# A nanobody against the lambda side tail fibre

The target is repeat 2 of Stf, the side tail fibre of bacteriophage lambda.

Target sequence: MALTLKAITTRLGYQQITSLSSATSLTVPQTDLNGLACKPSIAIITAESQAVRWRDDGIAPTASVGMPLASGGTLQYDGDLTKIQFIEQTASAKINISYYA

Starting nanobody, numbered sequentially rather than by an antibody scheme: QVQLQESGGGLVQAGGSLRLSCTTSGFTSITLRNSWFRQAPGEEREFVGAIEESNGRTDYADSVKGRFTISRDNAKNTFYLQMNSLKTEDTAVYYCAKLVEEENDKGYRNVHYWGQGTQVTVSS

Predicted complex (target, then binder):
């Protein structure tokens, strides 16, 4: 189940991360799709292939320590996008991120 | 390696027209969007308009809507800003930008590249 995004109206872009063998930060966009300065307030993050773990408290996640996100799972994240990190639980995980403001 | 080069700027009288060109080179990534911005002295950079590559849809700032038109010629790797009914308020340095989807060994992301700018001066 996803939150409706009508209240968050500006798309800022998409990122896929396929190299998650170590704790990995997001490349958070600083503009909208046209190039106008704009900071995202929320991301929709979907794991695929393998599960990942995440933390946003300043400590890197490990394959066994962090909030789990199962393959096929979706995280709606409205915290500090510059602080969240992801790591795969098993090799070959991917995450897909869509950014909104 | 990748480059955007604006051309076609200059001095024009109010009510006149100019066509700016943005010629691109070195891009191997998929283009998502091409856009124009402008910046007058002492002001922040302002959005002018954009064209979405996949469907050709355009969007314009209210201050230029009806007067400016974006078009593209993909065979020449060039997109354009046709500026009609120019006003002294349109005086600025005009920048082109391109949004691409880049792939590297870690995945995909969206990246903007910018041109160097071309001066447009509209005299009364």

Every structure and binding effect described here is predicted by computation, and none is measured.

## CDR2 and CDR1 at the target loop

Step 1. What does A50->H, a larger side chain in the binder's CDR2, do?

Prediction: The change is strongly deleterious. A50 only grazes target N34, and with histidine the nanobody cannot be placed reliably on the target. There may be too little room for a ring.

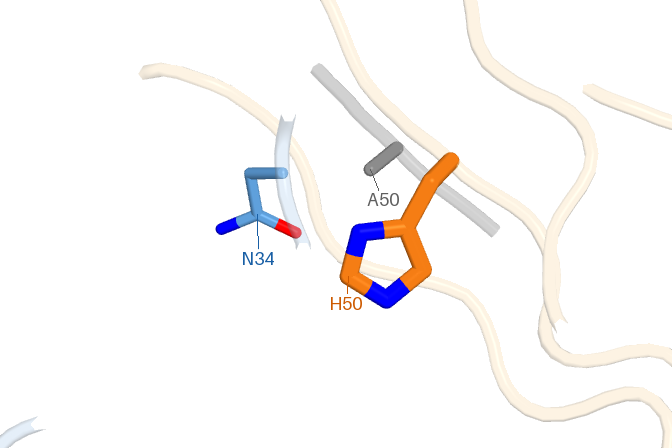
A50->H beside target N34, with the old side chain gray, the new one orange and target residues blue. Dashes in these pictures mark polar contacts in a single prediction; the text counts only contacts that most of the models share.

Step 2. How does R33->L, which removes a charge from CDR1, compare with the start?

Prediction: It is far inferior by the score. Binder R33 sits near the positive charge of target R11, but it also lies against target L33 and N34 and hydrogen-bonds to N34. Leucine yields no dependable complex, suggesting that these contacts outweigh any repulsion.

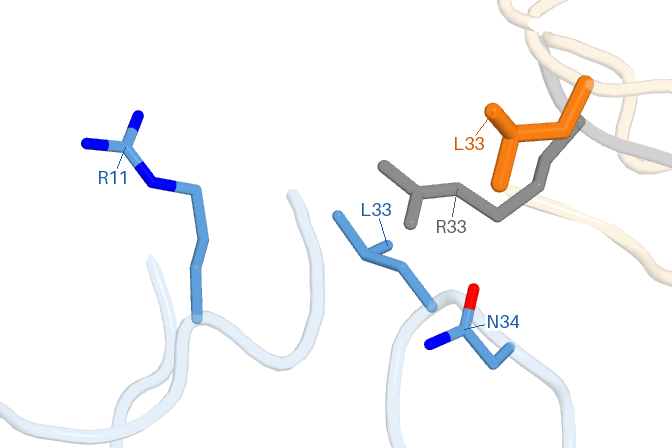
R33->L with target R11, L33 and N34.

## CDR3 at the strand and the loop

Step 3. What follows from Y108->L, an aliphatic side chain for an aromatic one in CDR3?

Prediction: Binding is expected to strengthen, and this becomes the running best. Both residues rest against target Q16 and pair with its backbone, while binder R109 loses its contact with target T27. These contacts do not explain the gain.

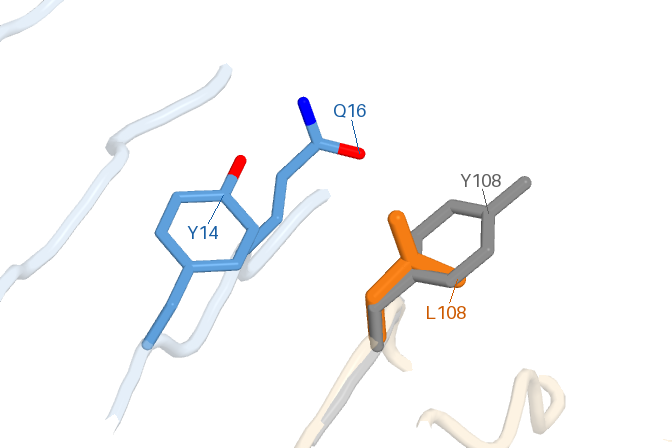
Y108->L with target Y14 and Q16.

Step 4. And the opposite exchange elsewhere in CDR3, L99->Y?

Prediction: This is strongly deleterious. Binder L99 makes a hydrophobic contact with target L33, whereas the tyrosine variant has no trustworthy placement. Its larger, more polar side chain may not fit against the loop.

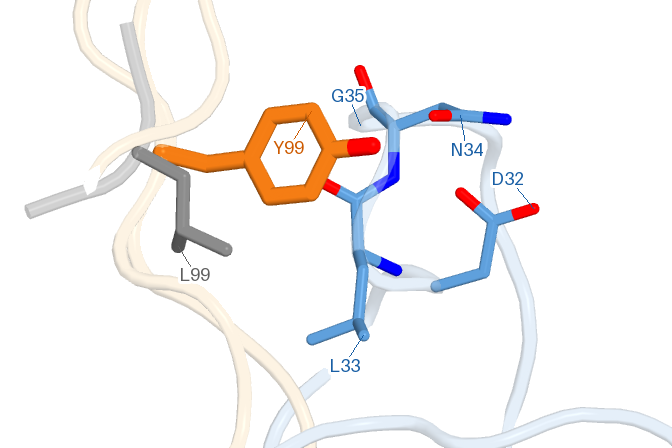
L99->Y laid onto the earlier design's pose, with target D32, L33, N34 and G35.

## Binder positions 33 and 112 at the loop

Step 5. How does a small polar residue fare in CDR1, with R33->S?

Prediction: It is far inferior to the running best by the score. No reliable complex emerges. Serine can form hydrogen bonds, but is probably too short to reach target L33 and N34 as arginine does.

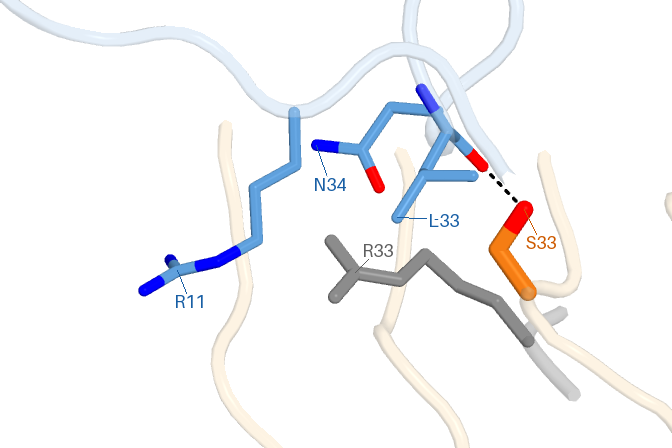
R33->S with target R11, L33 and N34.

Step 6. What about a large aromatic residue there, R33->W?

Prediction: Modelled binding weakens greatly, and the nanobody's placement is uncertain. Bulk alone apparently cannot replace arginine's flexible chain and polar tip at target L33 and N34.

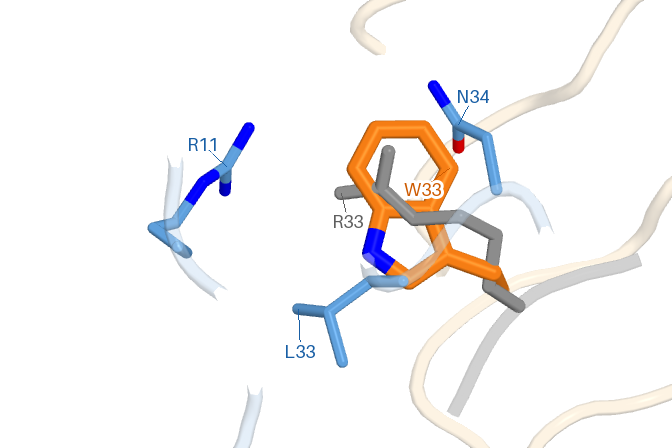
R33->W with target R11, L33 and N34.

Step 7. What does R33->L do now that the binder carries L108?

Prediction: It is again strongly deleterious, with no convincing bound arrangement. Leucine's side chain cannot make arginine's hydrogen bond to target N34, which may matter in both backgrounds.

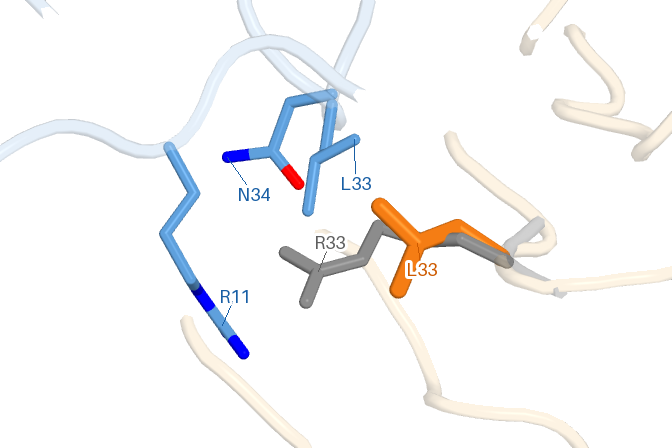
R33->L laid onto the earlier design's pose, with target R11, L33 and N34.

Step 8. What happens when H112->F exchanges one ring for another in CDR3?

Prediction: The variant is far inferior by the score. H112 lies against target L33, N34 and G35, and hydrogen-bonds to T31 and the backbone of L33 and G35. Phenylalanine keeps the packing without those bonds, and binder W114 loses contact with target G35. The loop seems to need the ring's nitrogens as well as its shape.

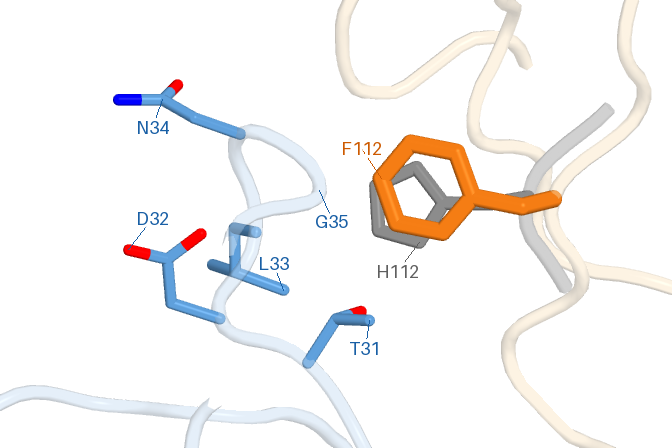
H112->F with the target loop from T31 to G35.

Step 9. And an aliphatic residue at that position, H112->L?

Prediction: Binding is expected to weaken sharply. The complex is too uncertain to read, but leucine has neither the flat ring nor the polar atoms that histidine presents to the target loop.

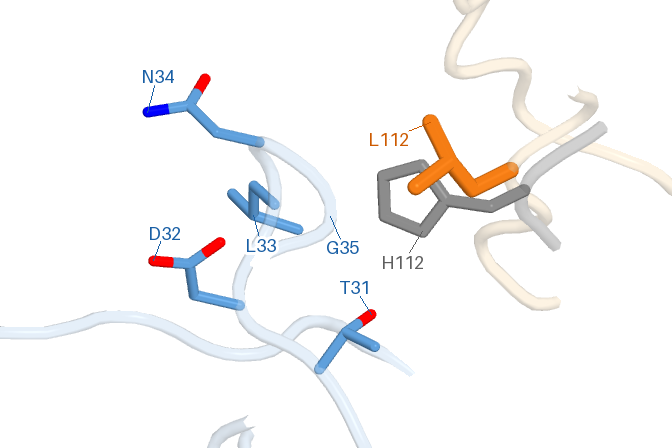
H112->L with the target loop from T31 to G35.

## CDR3 along the target strand

Step 10. What comes of lengthening an amide side chain with N110->Q?

Prediction: The change is beneficial and joins L108 in the running best. Both amides hydrogen-bond to the backbone of target Y14. Glutamine gives up a backbone-to-backbone bond with Y14 but now packs against that residue, plausibly through its extra reach. Elsewhere, binder R33 is no longer close to target R11, which may also help, and L108 loses its packing against target Q16.

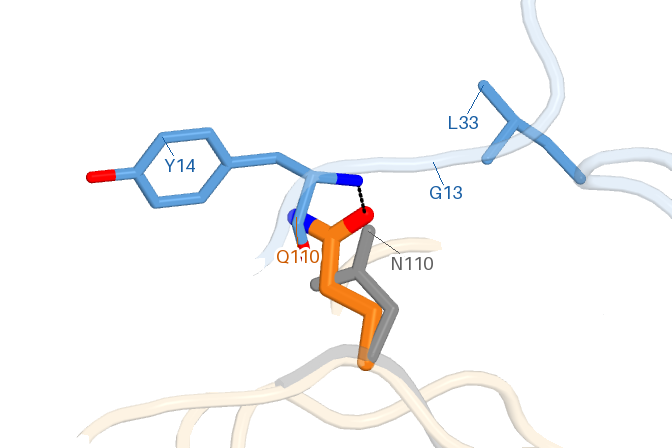
N110->Q with target G13, Y14 and L33.

Step 11. How does CDR3 respond to the stiffening change G107->P?

Prediction: It is far inferior by the score. The backbone of G107 hydrogen-bonds to target T18, and the proline variant finds no dependable position. Proline restricts backbone angles and lacks an amide hydrogen, either of which could disrupt this stretch.

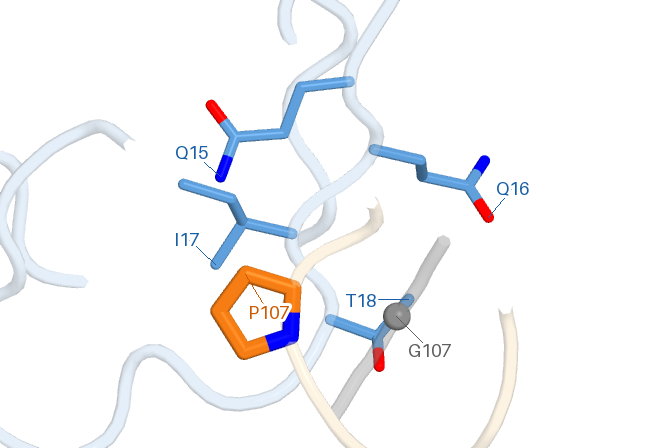
G107->P with target Q15, Q16, I17 and T18.

Step 12. What does moving a side-chain branch do, in L108->I?

Prediction: The variant is superior by the score, so the running best now carries I108 and Q110. Going into this step, L108 touches target Y14 and pairs with the backbone of Q16. Isoleucine keeps both and adds packing against Q16. Branching next to the backbone also tends to suit extended strands, which may contribute.

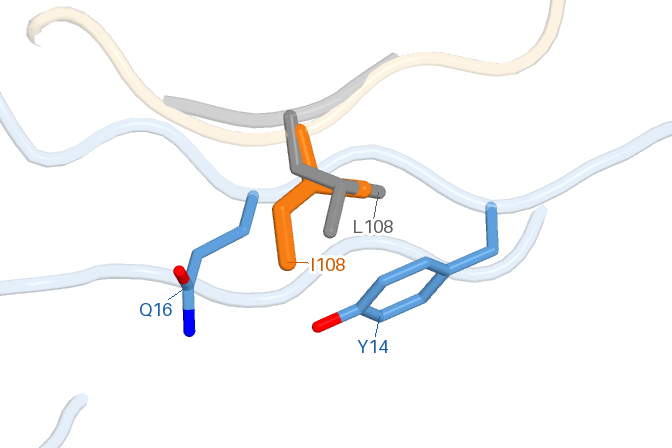
L108->I with target Y14 and Q16.

Step 13. What is the effect of removing a negative charge with D105->S?

Prediction: It is about neutral, and the running best keeps D105. Aspartate only brushes target T18. The serine variant gains a hydrogen bond from its backbone to T18, with no evident benefit.

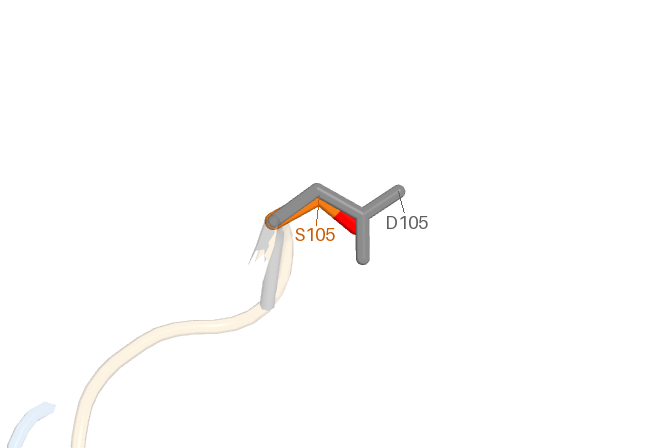
D105->S, with no target residue close enough to be drawn.

Step 14. What if I108->A trims the side chain to a methyl group?

Prediction: Computed binding weakens, so I108 stays. Alanine preserves the backbone pairing with target Q16 but loses the packing against Y14 and Q16. Binder Q110 gains a backbone-to-backbone bond with Y14, apparently too little to make up for it.

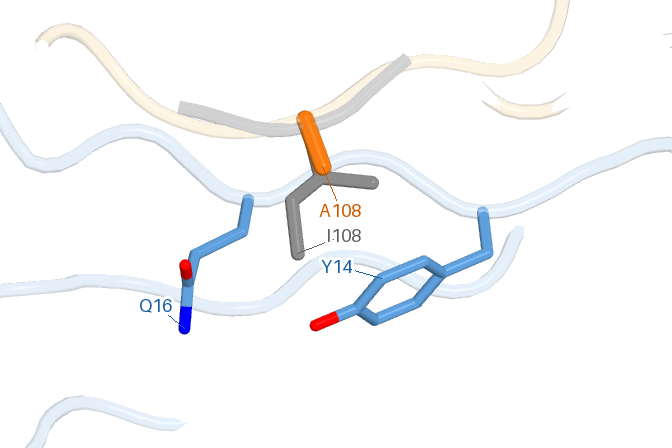
I108->A with target Y14 and Q16.

## Polar side chains at the loop and the strand

Step 15. Where does R33->Q, a long but uncharged polar residue in CDR1, leave the design?

Prediction: It is inferior by the score, though the drop is smaller than for the other replacements here. Glutamine retains the contact with target L33 and the hydrogen bond to N34, but no longer packs against N34. This suggests that the position needs both reach and hydrogen bonding.

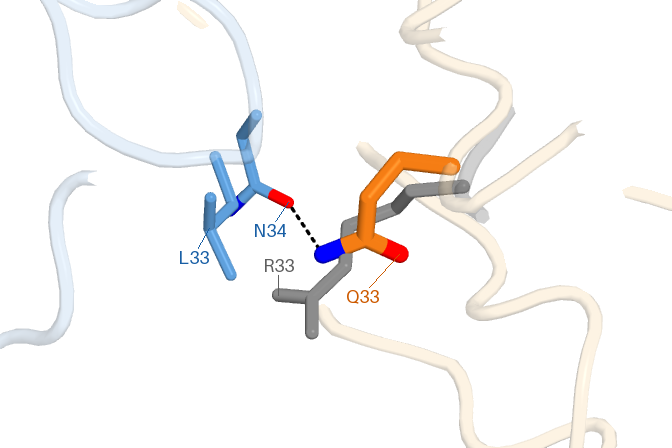
R33->Q with target L33 and N34.

Step 16. How does a small side chain fare in CDR3, with H112->A?

Prediction: The change is strongly deleterious and leaves no reliable complex. Alanine cannot supply histidine's hydrogen bonds to target T31 and the loop backbone. Phenylalanine and leucine share that lack, making it a likely common cause.

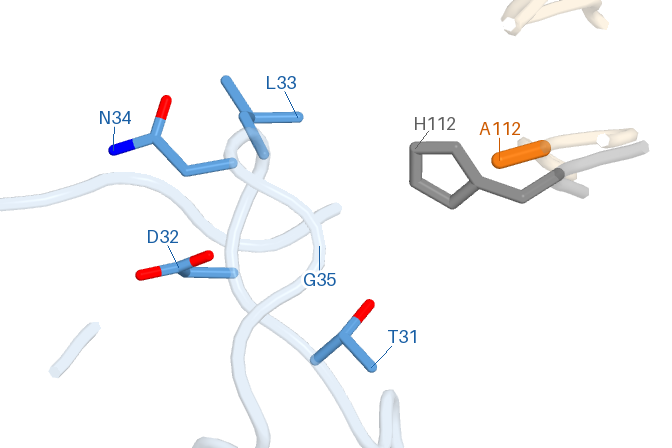
H112->A with the target loop from T31 to G35.

Step 17. What results from Q110->D, a shorter, acidic residue in CDR3?

Prediction: Binding is expected to weaken greatly, and Q110 stays. Aspartate still hydrogen-bonds to the backbone of target Y14 but loses glutamine's packing against G13 and Y14, while binder G107 loses its bond to target T18. Shorter reach may explain why both aspartate and asparagine trail glutamine, and partly burying a charge could add to the cost.

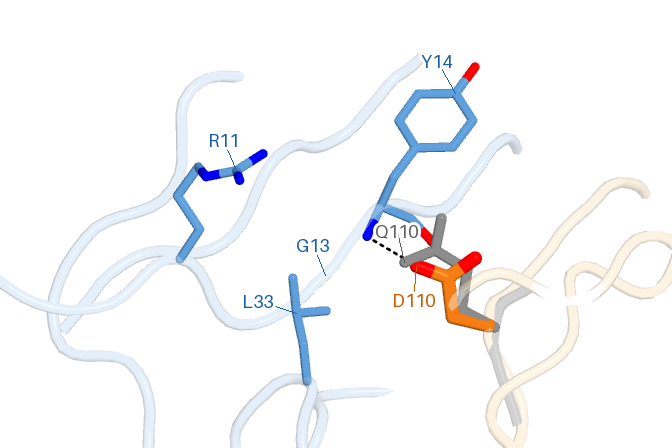
Q110->D with target R11, G13, Y14 and L33.

## The whole interface

The best design overall carries Y108->I + N110->Q. It is far superior to the start by the score, and its interface is predicted with confidence.

Final sequence: QVQLQESGGGLVQAGGSLRLSCTTSGFTSITLRNSWFRQAPGEEREFVGAIEESNGRTDYADSVKGRFTISRDNAKNTFYLQMNSLKTEDTAVYYCAKLVEEENDKGIRQVHYWGQGTQVTVSS

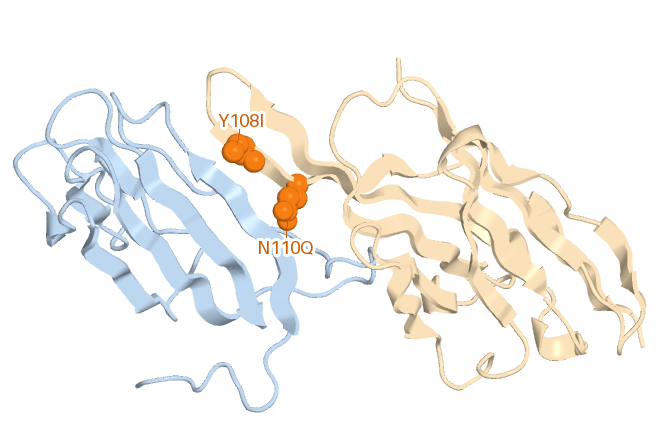
The final complex, with the target pale blue, the binder pale orange and the changed side chains, I108 and Q110, as orange spheres.

The predictions favor a binder that holds two parts of this target. At the target loop from T31 to L36, they favor histidine at binder position 112 for its hydrogen-bonding ring, arginine at 33 for its length and polar tip, leucine at 99 and a small alanine at 50. Binder framework residues S35, F37, F47 and W114 also contact this loop, though no step tests them.

Along the target stretch from G13 to S19, they favor backbone hydrogen bonds from binder K106, G107 and I108, supported by side-chain packing: a branched hydrophobic residue at 108, with isoleucine the best of those tried, and the long neutral amide of glutamine at 110.

They disfavor the rings tried at binder positions 50 and 99, short or hydrophobic residues at 33, nonpolar residues at 112, proline at 107, alanine at 108 and aspartate at 110.